# Reading the interface between a minibinder and a bacterial HAD family phosphatase

The target is a bacterial HAD family phosphatase: MKRESGQLFKAALFDFDGVIVHSTPIHLDGWAHAYRALFQREIDVDLLQTLVGQSTVEIGTLLAKQSGKPEARSELTRHKAKYVLENLASIPLIPGVGEFIIRLTAARIPYGIASNAPRAFLESALTRHQLPHAFYLGLEDYAHPKPHPEPYLKGAKKLSWDEHSHHEIAVFEDSVHGVQSALKAEMIAIGVCSQHTPDILKKAGAFYCIEDFLDYKLLETHFAL

The starting design is a 91-residue minibinder: MASDDDVEIDAEVEFGGFKLTIEGVTASEAKLLEIAMEILIEDVDDEEDKKEEFKIAEEVFEEIVRERREEARRSGRGGRRRRVRGRRRFR

Here is the predicted structure of the unmutated complex.
Amino acid sequence: MKRESGQLFKAALFDFDGVIVHSTPIHLDGWAHAYRALFQREIDVDLLQTLVGQSTVEIGTLLAKQSGKPEARSELTRHKAKYVLENLASIPLIPGVGEFIIRLTAARIPYGIASNAPRAFLESALTRHQLPHAFYLGLEDYAHPKPHPEPYLKGAKKLSWDEHSHHEIAVFEDSVHGVQSALKAEMIAIGVCSQHTPDILKKAGAFYCIEDFLDYKLLETHFAL
Amino acid sequence: MASDDDVEIDAEVEFGGFKLTIEGVTASEAKLLEIAMEILIEDVDDEEDKKEEFKIAEEVFEEIVRERREEARRSGRGGRRRRVRGRRRFR
């Protein structure tokens, strides 16, 4: 607290997956569903937790191999994808993020969303959760997505911060690539530990890390709320 | 709106250098295709793996669209659809 109490952010940029929406559980549920549907067996819960942060291809390959049927990867992935698409409405918010955004709005602190996800996904989720938002940028808005700094640089322009110190912008990120993108844009990354430990995000360059947005006391220290 | 779901368009989605064109989809179906691509291609760096995941995403999308249209016919909500010539690009 004392070491960080002197940093006051004047604007914020948010990643989307793992920062605003808690999408990890629906993906894990999708793999569990797919495994049960294809192999008639329950996946080990502890194994499922080790999959957090791995790519779809890595997870599908690992699960098919563990089932004893490595050739079933594509069909397993198909079942998982179908489940997630059929259950998009059940993706919840990261705890506390909705209220934090409402507080930023009330305090007239500029903010926006910059994500590698398509705009359609962002729009659907923002509408479903009735979240206030000043702007959102998706994959269609960039020539070079994260970890390139372009997404956050375009965010700064939309914030009208292109002639201010970018160190006044807090970027909330849950991924190594996203933290790298923020740092390359000369912004301050705050790690959201929805899929990675604090050690991983701090090693990537995060200023500090939060579990979620429920720690209002710490957040208020940095945003003059 | 309801009128958007009454109109079929040709959708084009471009993702990581891959392009998919699907003819005769509604606006809500085109949105679903975009989300399917994000779900399956997220964090995939290898080009051969991207090709496989892209093919899977196309198959899943087609399956879901078929199921939705079949359910609409069984429930009696599947009125006649008008085809309007047009193209919508997604990136």

The site includes a helical stretch of the target where nonpolar A81, V84, L85 and L88 lie near positively charged R73, R78 and K82. Other patches surround target T56 and V57, N116 to F121, and the acidic D17 and E140. The binder's first helix lies against target L85, P118 and F121, while its second runs from target V57 and R73 to K82 and L85.

All structures and outcomes here come from a structural model, so they are plausible predictions that no experiment has checked. Each variant is made from, and compared with, the best design so far, called the parent. Changes always refer to binder residues.

## 1. E53Q

E53Q gives a large predicted gain. In the second helix, binder E53 rests against target V57 and forms a salt bridge with R73. Glutamine keeps the V57 contact and hydrogen bonds to R73 instead. Binder E52 already pairs with that arginine, so a neutral neighbour may preserve a polar link while easing the crowding of negative charge. This variant becomes the parent.

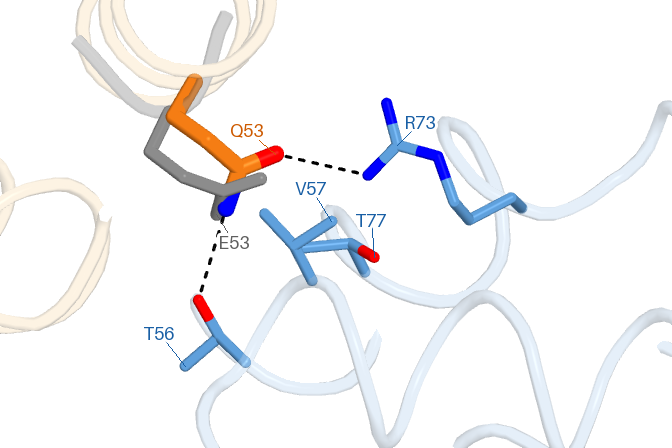
E53Q beside target V57 and R73, with the old side chain in gray, the new one in orange and target residues in blue. These views use one predicted model apiece and draw its polar contacts as dashes; the text goes by what most predictions agree on, which may be fewer bonds.

## 2. I39Y

With I39Y, predicted binding is weaker. In the first helix, isoleucine sits against target V84 and L85, whereas tyrosine reaches H27 and F121 and hydrogen bonds to D17. Binder E42 gains contacts with target S55 and T56, but binder L32 and I35 both lose target L85, and I35 also loses L88. The new interactions apparently do not repay the disruption of this nonpolar patch, and the parent keeps I39.

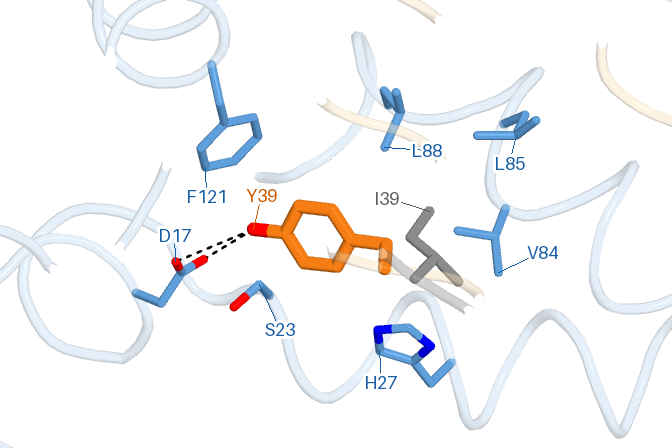
I39Y among target D17, H27, V84, L85 and F121.

## 3. A36Y

A36Y scores far below the parent. Binder A36, in the first helix, touches target L85 with only a methyl group for a side chain. The variant cannot be placed reliably on the target, so its contacts are unknown. A lack of room for the ring is a reasonable guess, and alanine stays.

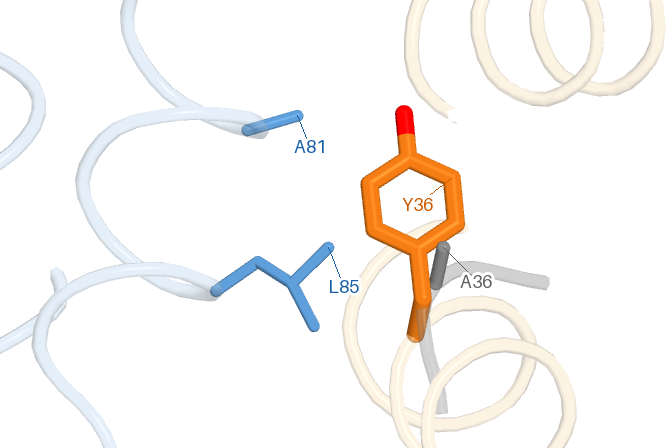
A36Y next to target A81 and L85.

## 4. L32S/Q53T/E63D

L32S/Q53T/E63D brings a large predicted loss and is dropped. In the parent, binder L32 meets target L85, Q53 meets target V57 and R73, and E63 lies against target K82. Every replacement is shorter and might fail to reach its partner. With no dependable model of the bound variant, however, none can be singled out.

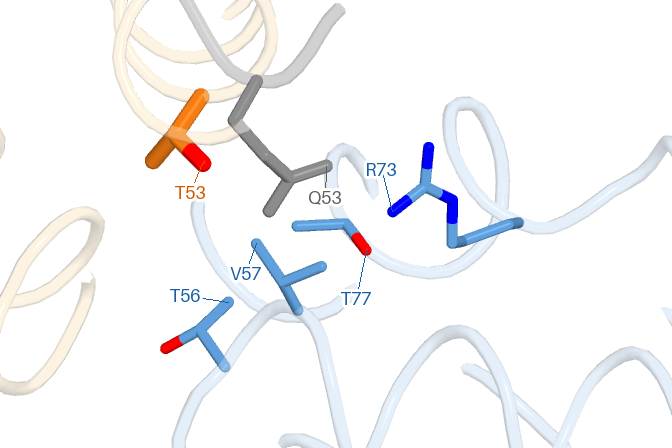
Q53T with target T56, V57, R73 and T77.

## 5. V60Y/R91L

Predicted binding is much weaker for V60Y/R91L. Binder V60, in the second helix, nestles among target R78, A81 and K82, while the binder's terminal R91 only grazes target E140. The variant has no well-defined placement and is set aside. Crowding by tyrosine seems plausible, but its effect cannot be separated from that of R91L.

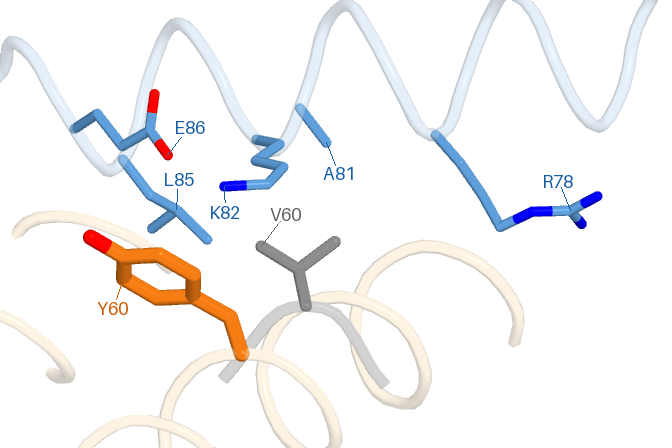
V60Y facing target R78, A81 and K82.

## 6. E42Q/Q53T

E42Q/Q53T falls far below the parent, which is retained. Binder E42, in the loop between the helices, has only marginal contact with target N116, while Q53 hydrogen bonds to target R73. How the variant would dock is uncertain. Threonine may be too short to reach the arginine, which would also fit variant 4, although neither variant tests Q53T alone.

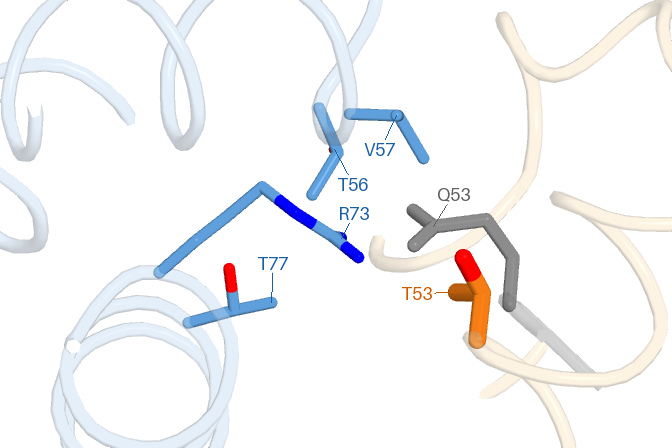
Q53T near target V57 and R73.

## 7. E34Q/E63Q

E34Q/E63Q produces a large predicted loss. Binder E34, in the first helix, touches target P118 close to the like charge of E140, and binder E63 leans on target K82. Neutralizing E34 might relieve repulsion, while neutralizing E63 might cost attraction to the lysine. No trustworthy complex emerges, so contacts cannot settle the cause, and neither change is kept.

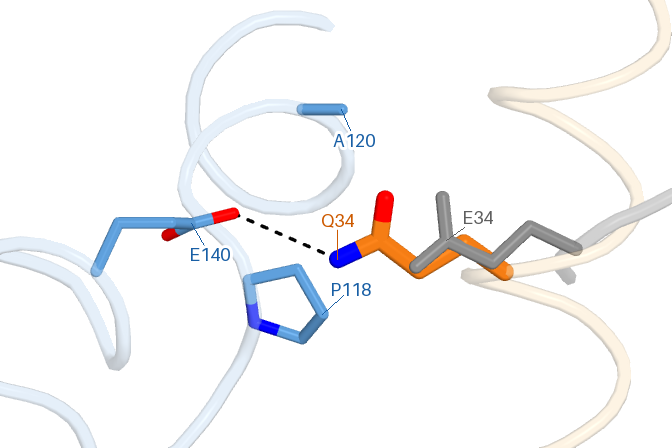
E34Q alongside target P118, A120 and E140.

## 8. V60Q

V60Q makes predicted binding much weaker. The parent's valine fits against target A81 and the long side chains of R78 and K82, whose hydrocarbon stems can offer a nonpolar surface. Glutamine leaves the binder without a reliable placement, perhaps because it is longer and carries an amide that is costly to bury. Valine remains.

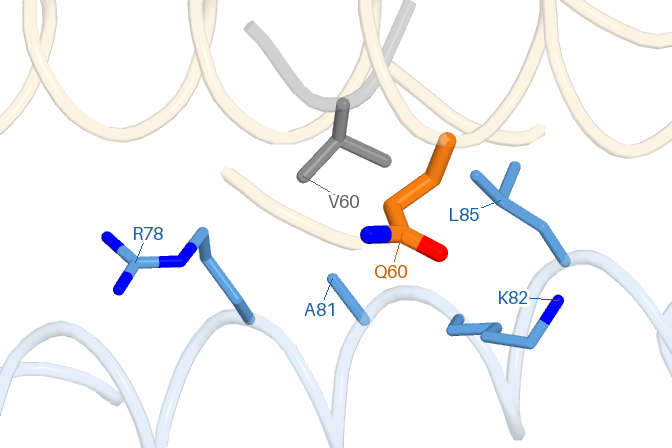
V60Q among target R78, A81, K82 and L85.

## 9. V60W

V60W scores far below the parent and is discarded. Tryptophan offers ample nonpolar surface to target R78, A81 and K82, yet no convincing bound arrangement results. Taken with the glutamine and tyrosine variants, this suggests that binder position 60 needs a compact side chain, and that hydrophobicity alone is insufficient.

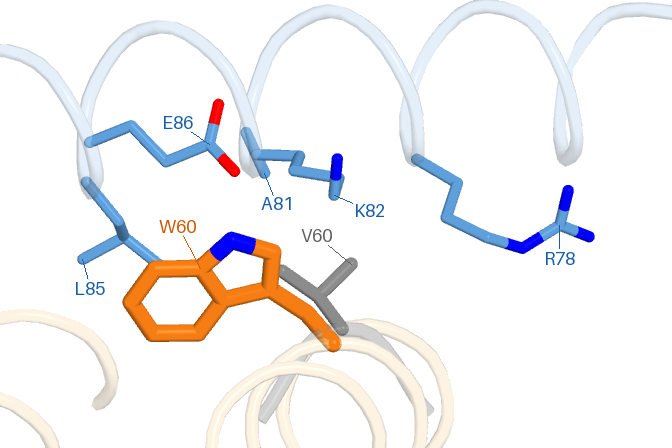
V60W laid onto the parent's pose, beside target R78, A81 and K82.

## 10. E34D/I39L

Predicted binding is stronger with E34D/I39L. Binder D34 still touches target P118 and remains near E140, so the like charges persist. Binder L39 keeps target V84 and L85 and adds A81. Leucine branches farther from the backbone than isoleucine and may fit this patch better, though this comparison cannot divide the credit. Both changes pass into the new parent.

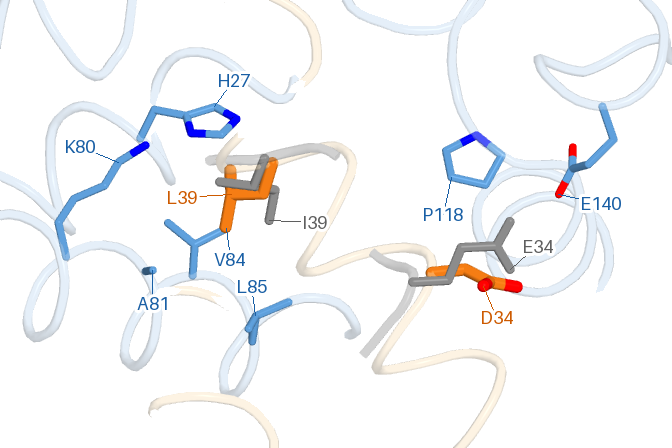
E34D/I39L with target A81, V84, L85, P118 and E140.

## 11. L39I

L39I gives a predicted loss. The restored isoleucine touches target A81, V84 and L85 just as leucine does, and even adds a backbone hydrogen bond to target T56, so the contacts do not explain the result. The comparison does isolate binder position 39: in this background the predictions prefer leucine, which stays.

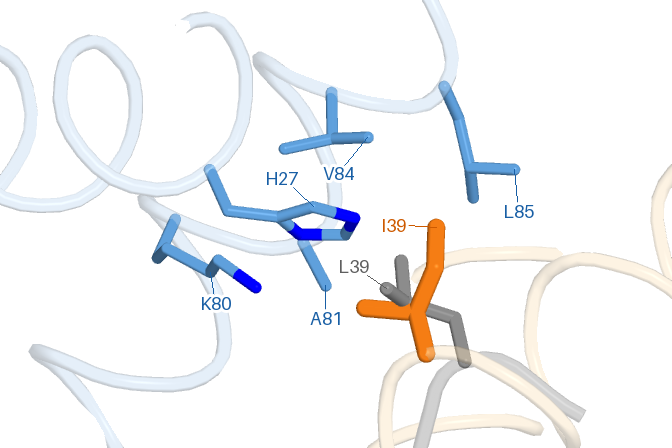
L39I against target A81, V84 and L85.

## 12. D49L

D49L leaves predicted binding much weaker. Early in the second helix, binder D49 rests on target V57, whereas leucine only brushes V57 and R73. Binder V44 also loses target V57, and L39 loses target A81 and V84, although binder E42 gains a hydrogen bond to the backbone of target T56. The change seems to unsettle packing well beyond its own position, and the parent keeps D49.

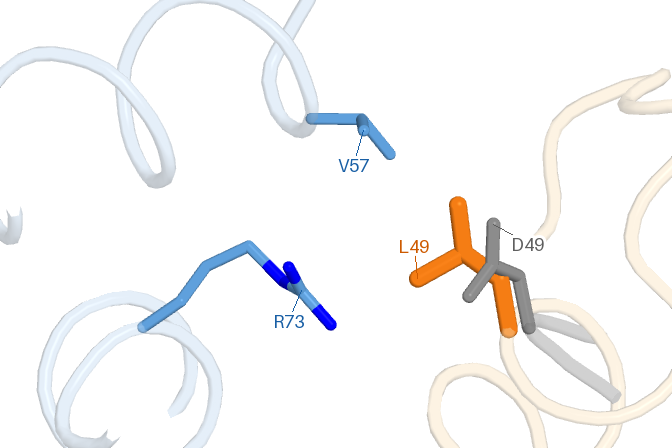
D49L near target V57 and R73, with the parent binder laid onto the new pose.

## 13. E38Y

E38Y scores above the parent. In the first helix, binder E38 touches target P118. Tyrosine spreads across target N116, A117, P118 and F121 and hydrogen bonds to D17. Its ring probably suits this surface, and its hydroxyl can donate to an acid that glutamate would repel. Elsewhere, binder D43 gains a hydrogen bond to target T56, while L39 loses target A81. The variant becomes the parent.

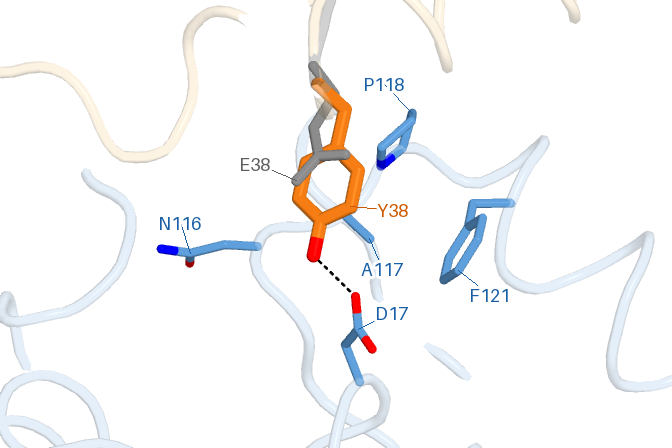
E38Y with target D17, N116, A117, P118 and F121.

## 14. A36W/R91L

A large predicted loss follows A36W/R91L. Binder W36 still touches target L85, but binder L32, I35 and L39 all lose it, as though the bulky ring displaces its neighbours. Binder L91 meets target L139, giving up the arginine's contact with E140 and its hydrogen bond to the Y142 backbone.

New contacts from binder L39, L40 and E63 to target F121, L85 and K82, respectively, appear not to compensate. Either change could be responsible, and neither is carried forward.

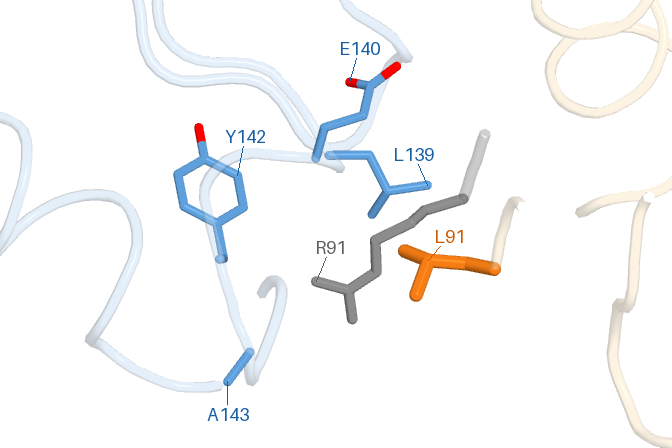
R91L beside target L139, E140 and Y142.

## 15. L20S/D34M/L39I

L20S/D34M/L39I yields a predicted gain and becomes the parent. Binder position 20, in the second strand, has no lasting target contact before or after. Binder M34 keeps target P118 without placing a negative charge near E140, while I39 keeps target L85 but loses V84. Relief of repulsion by methionine is an appealing explanation, especially since L39I alone scores below its parent in variant 11, but the contributions are not isolated.

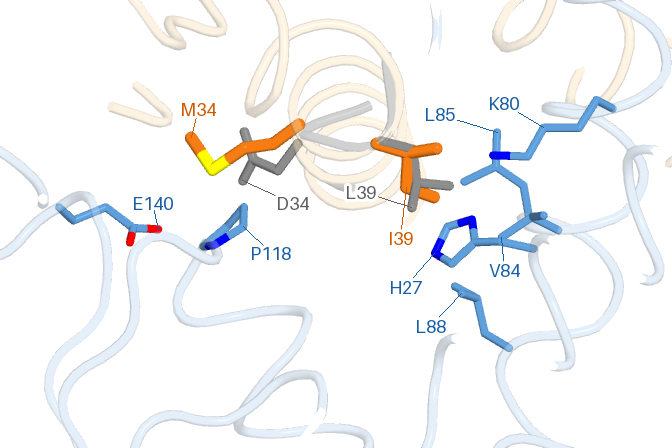
D34M/L39I with target V84, L85, P118 and E140.

## 16. E52Q

E52Q leaves predicted binding essentially unchanged. In the second helix, binder E52 forms a salt bridge with target R73 and a hydrogen bond to S74. Glutamine replaces these with a hydrogen bond to R73, and binder I39 regains target V84. The charge at position 52 therefore seems dispensable, but without an advantage the parent stands.

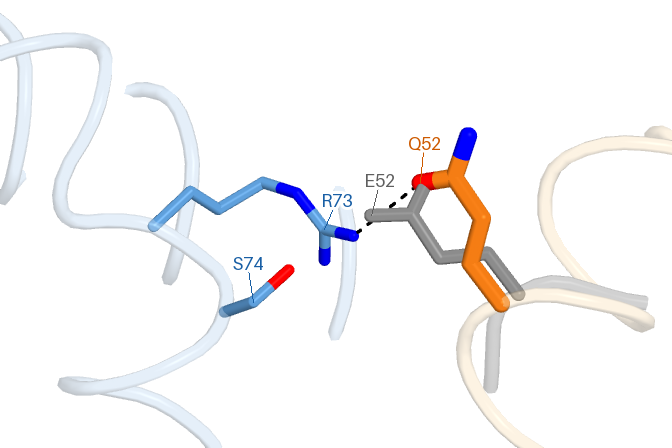
E52Q next to target R73 and S74.

## What this target wants from a binder

The best design is variant 15, which carries L20S/E34M/E38Y/E53Q relative to the start and scores far above it: MASDDDVEIDAEVEFGGFKSTIEGVTASEAKLLMIAMYILIEDVDDEEDKKEQFKIAEEVFEEIVRERREEARRSGRGGRRRRVRGRRRFR

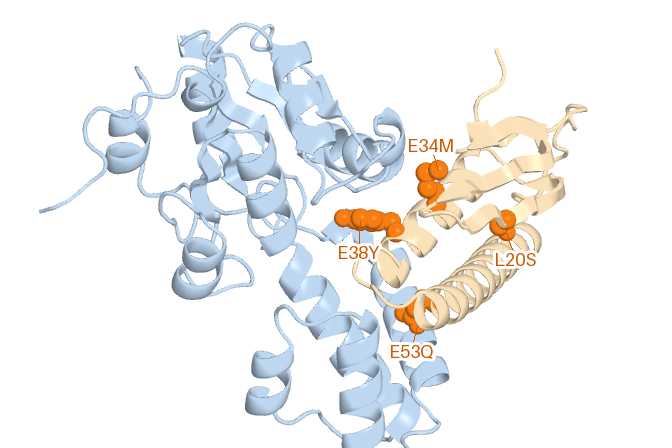
The final complex, with the target in pale blue, the binder in pale orange and side chains that differ from the start as orange spheres.

The predictions favor a closely fitted nonpolar core, with binder L32, I35, A36, I39 and I64 around target L85, and binder L40 and V60 against target A81. They prefer small A36 and compact V60, since every variant with a larger residue at either position scores far lower. Position 39 suits an aliphatic side chain, with leucine ahead in the direct comparison even though the best design has isoleucine.

Near the target's acidic residues, the predictions favor tyrosine at binder position 38, reaching target D17, and possibly methionine at 34, against target P118. Around target R73 and V57, they favor glutamine at binder position 53 and aspartate over leucine at 49, and accept glutamate or glutamine at 52. They argue against adding bulk or hydrophobicity where it disturbs the existing packing on target L85 and V57.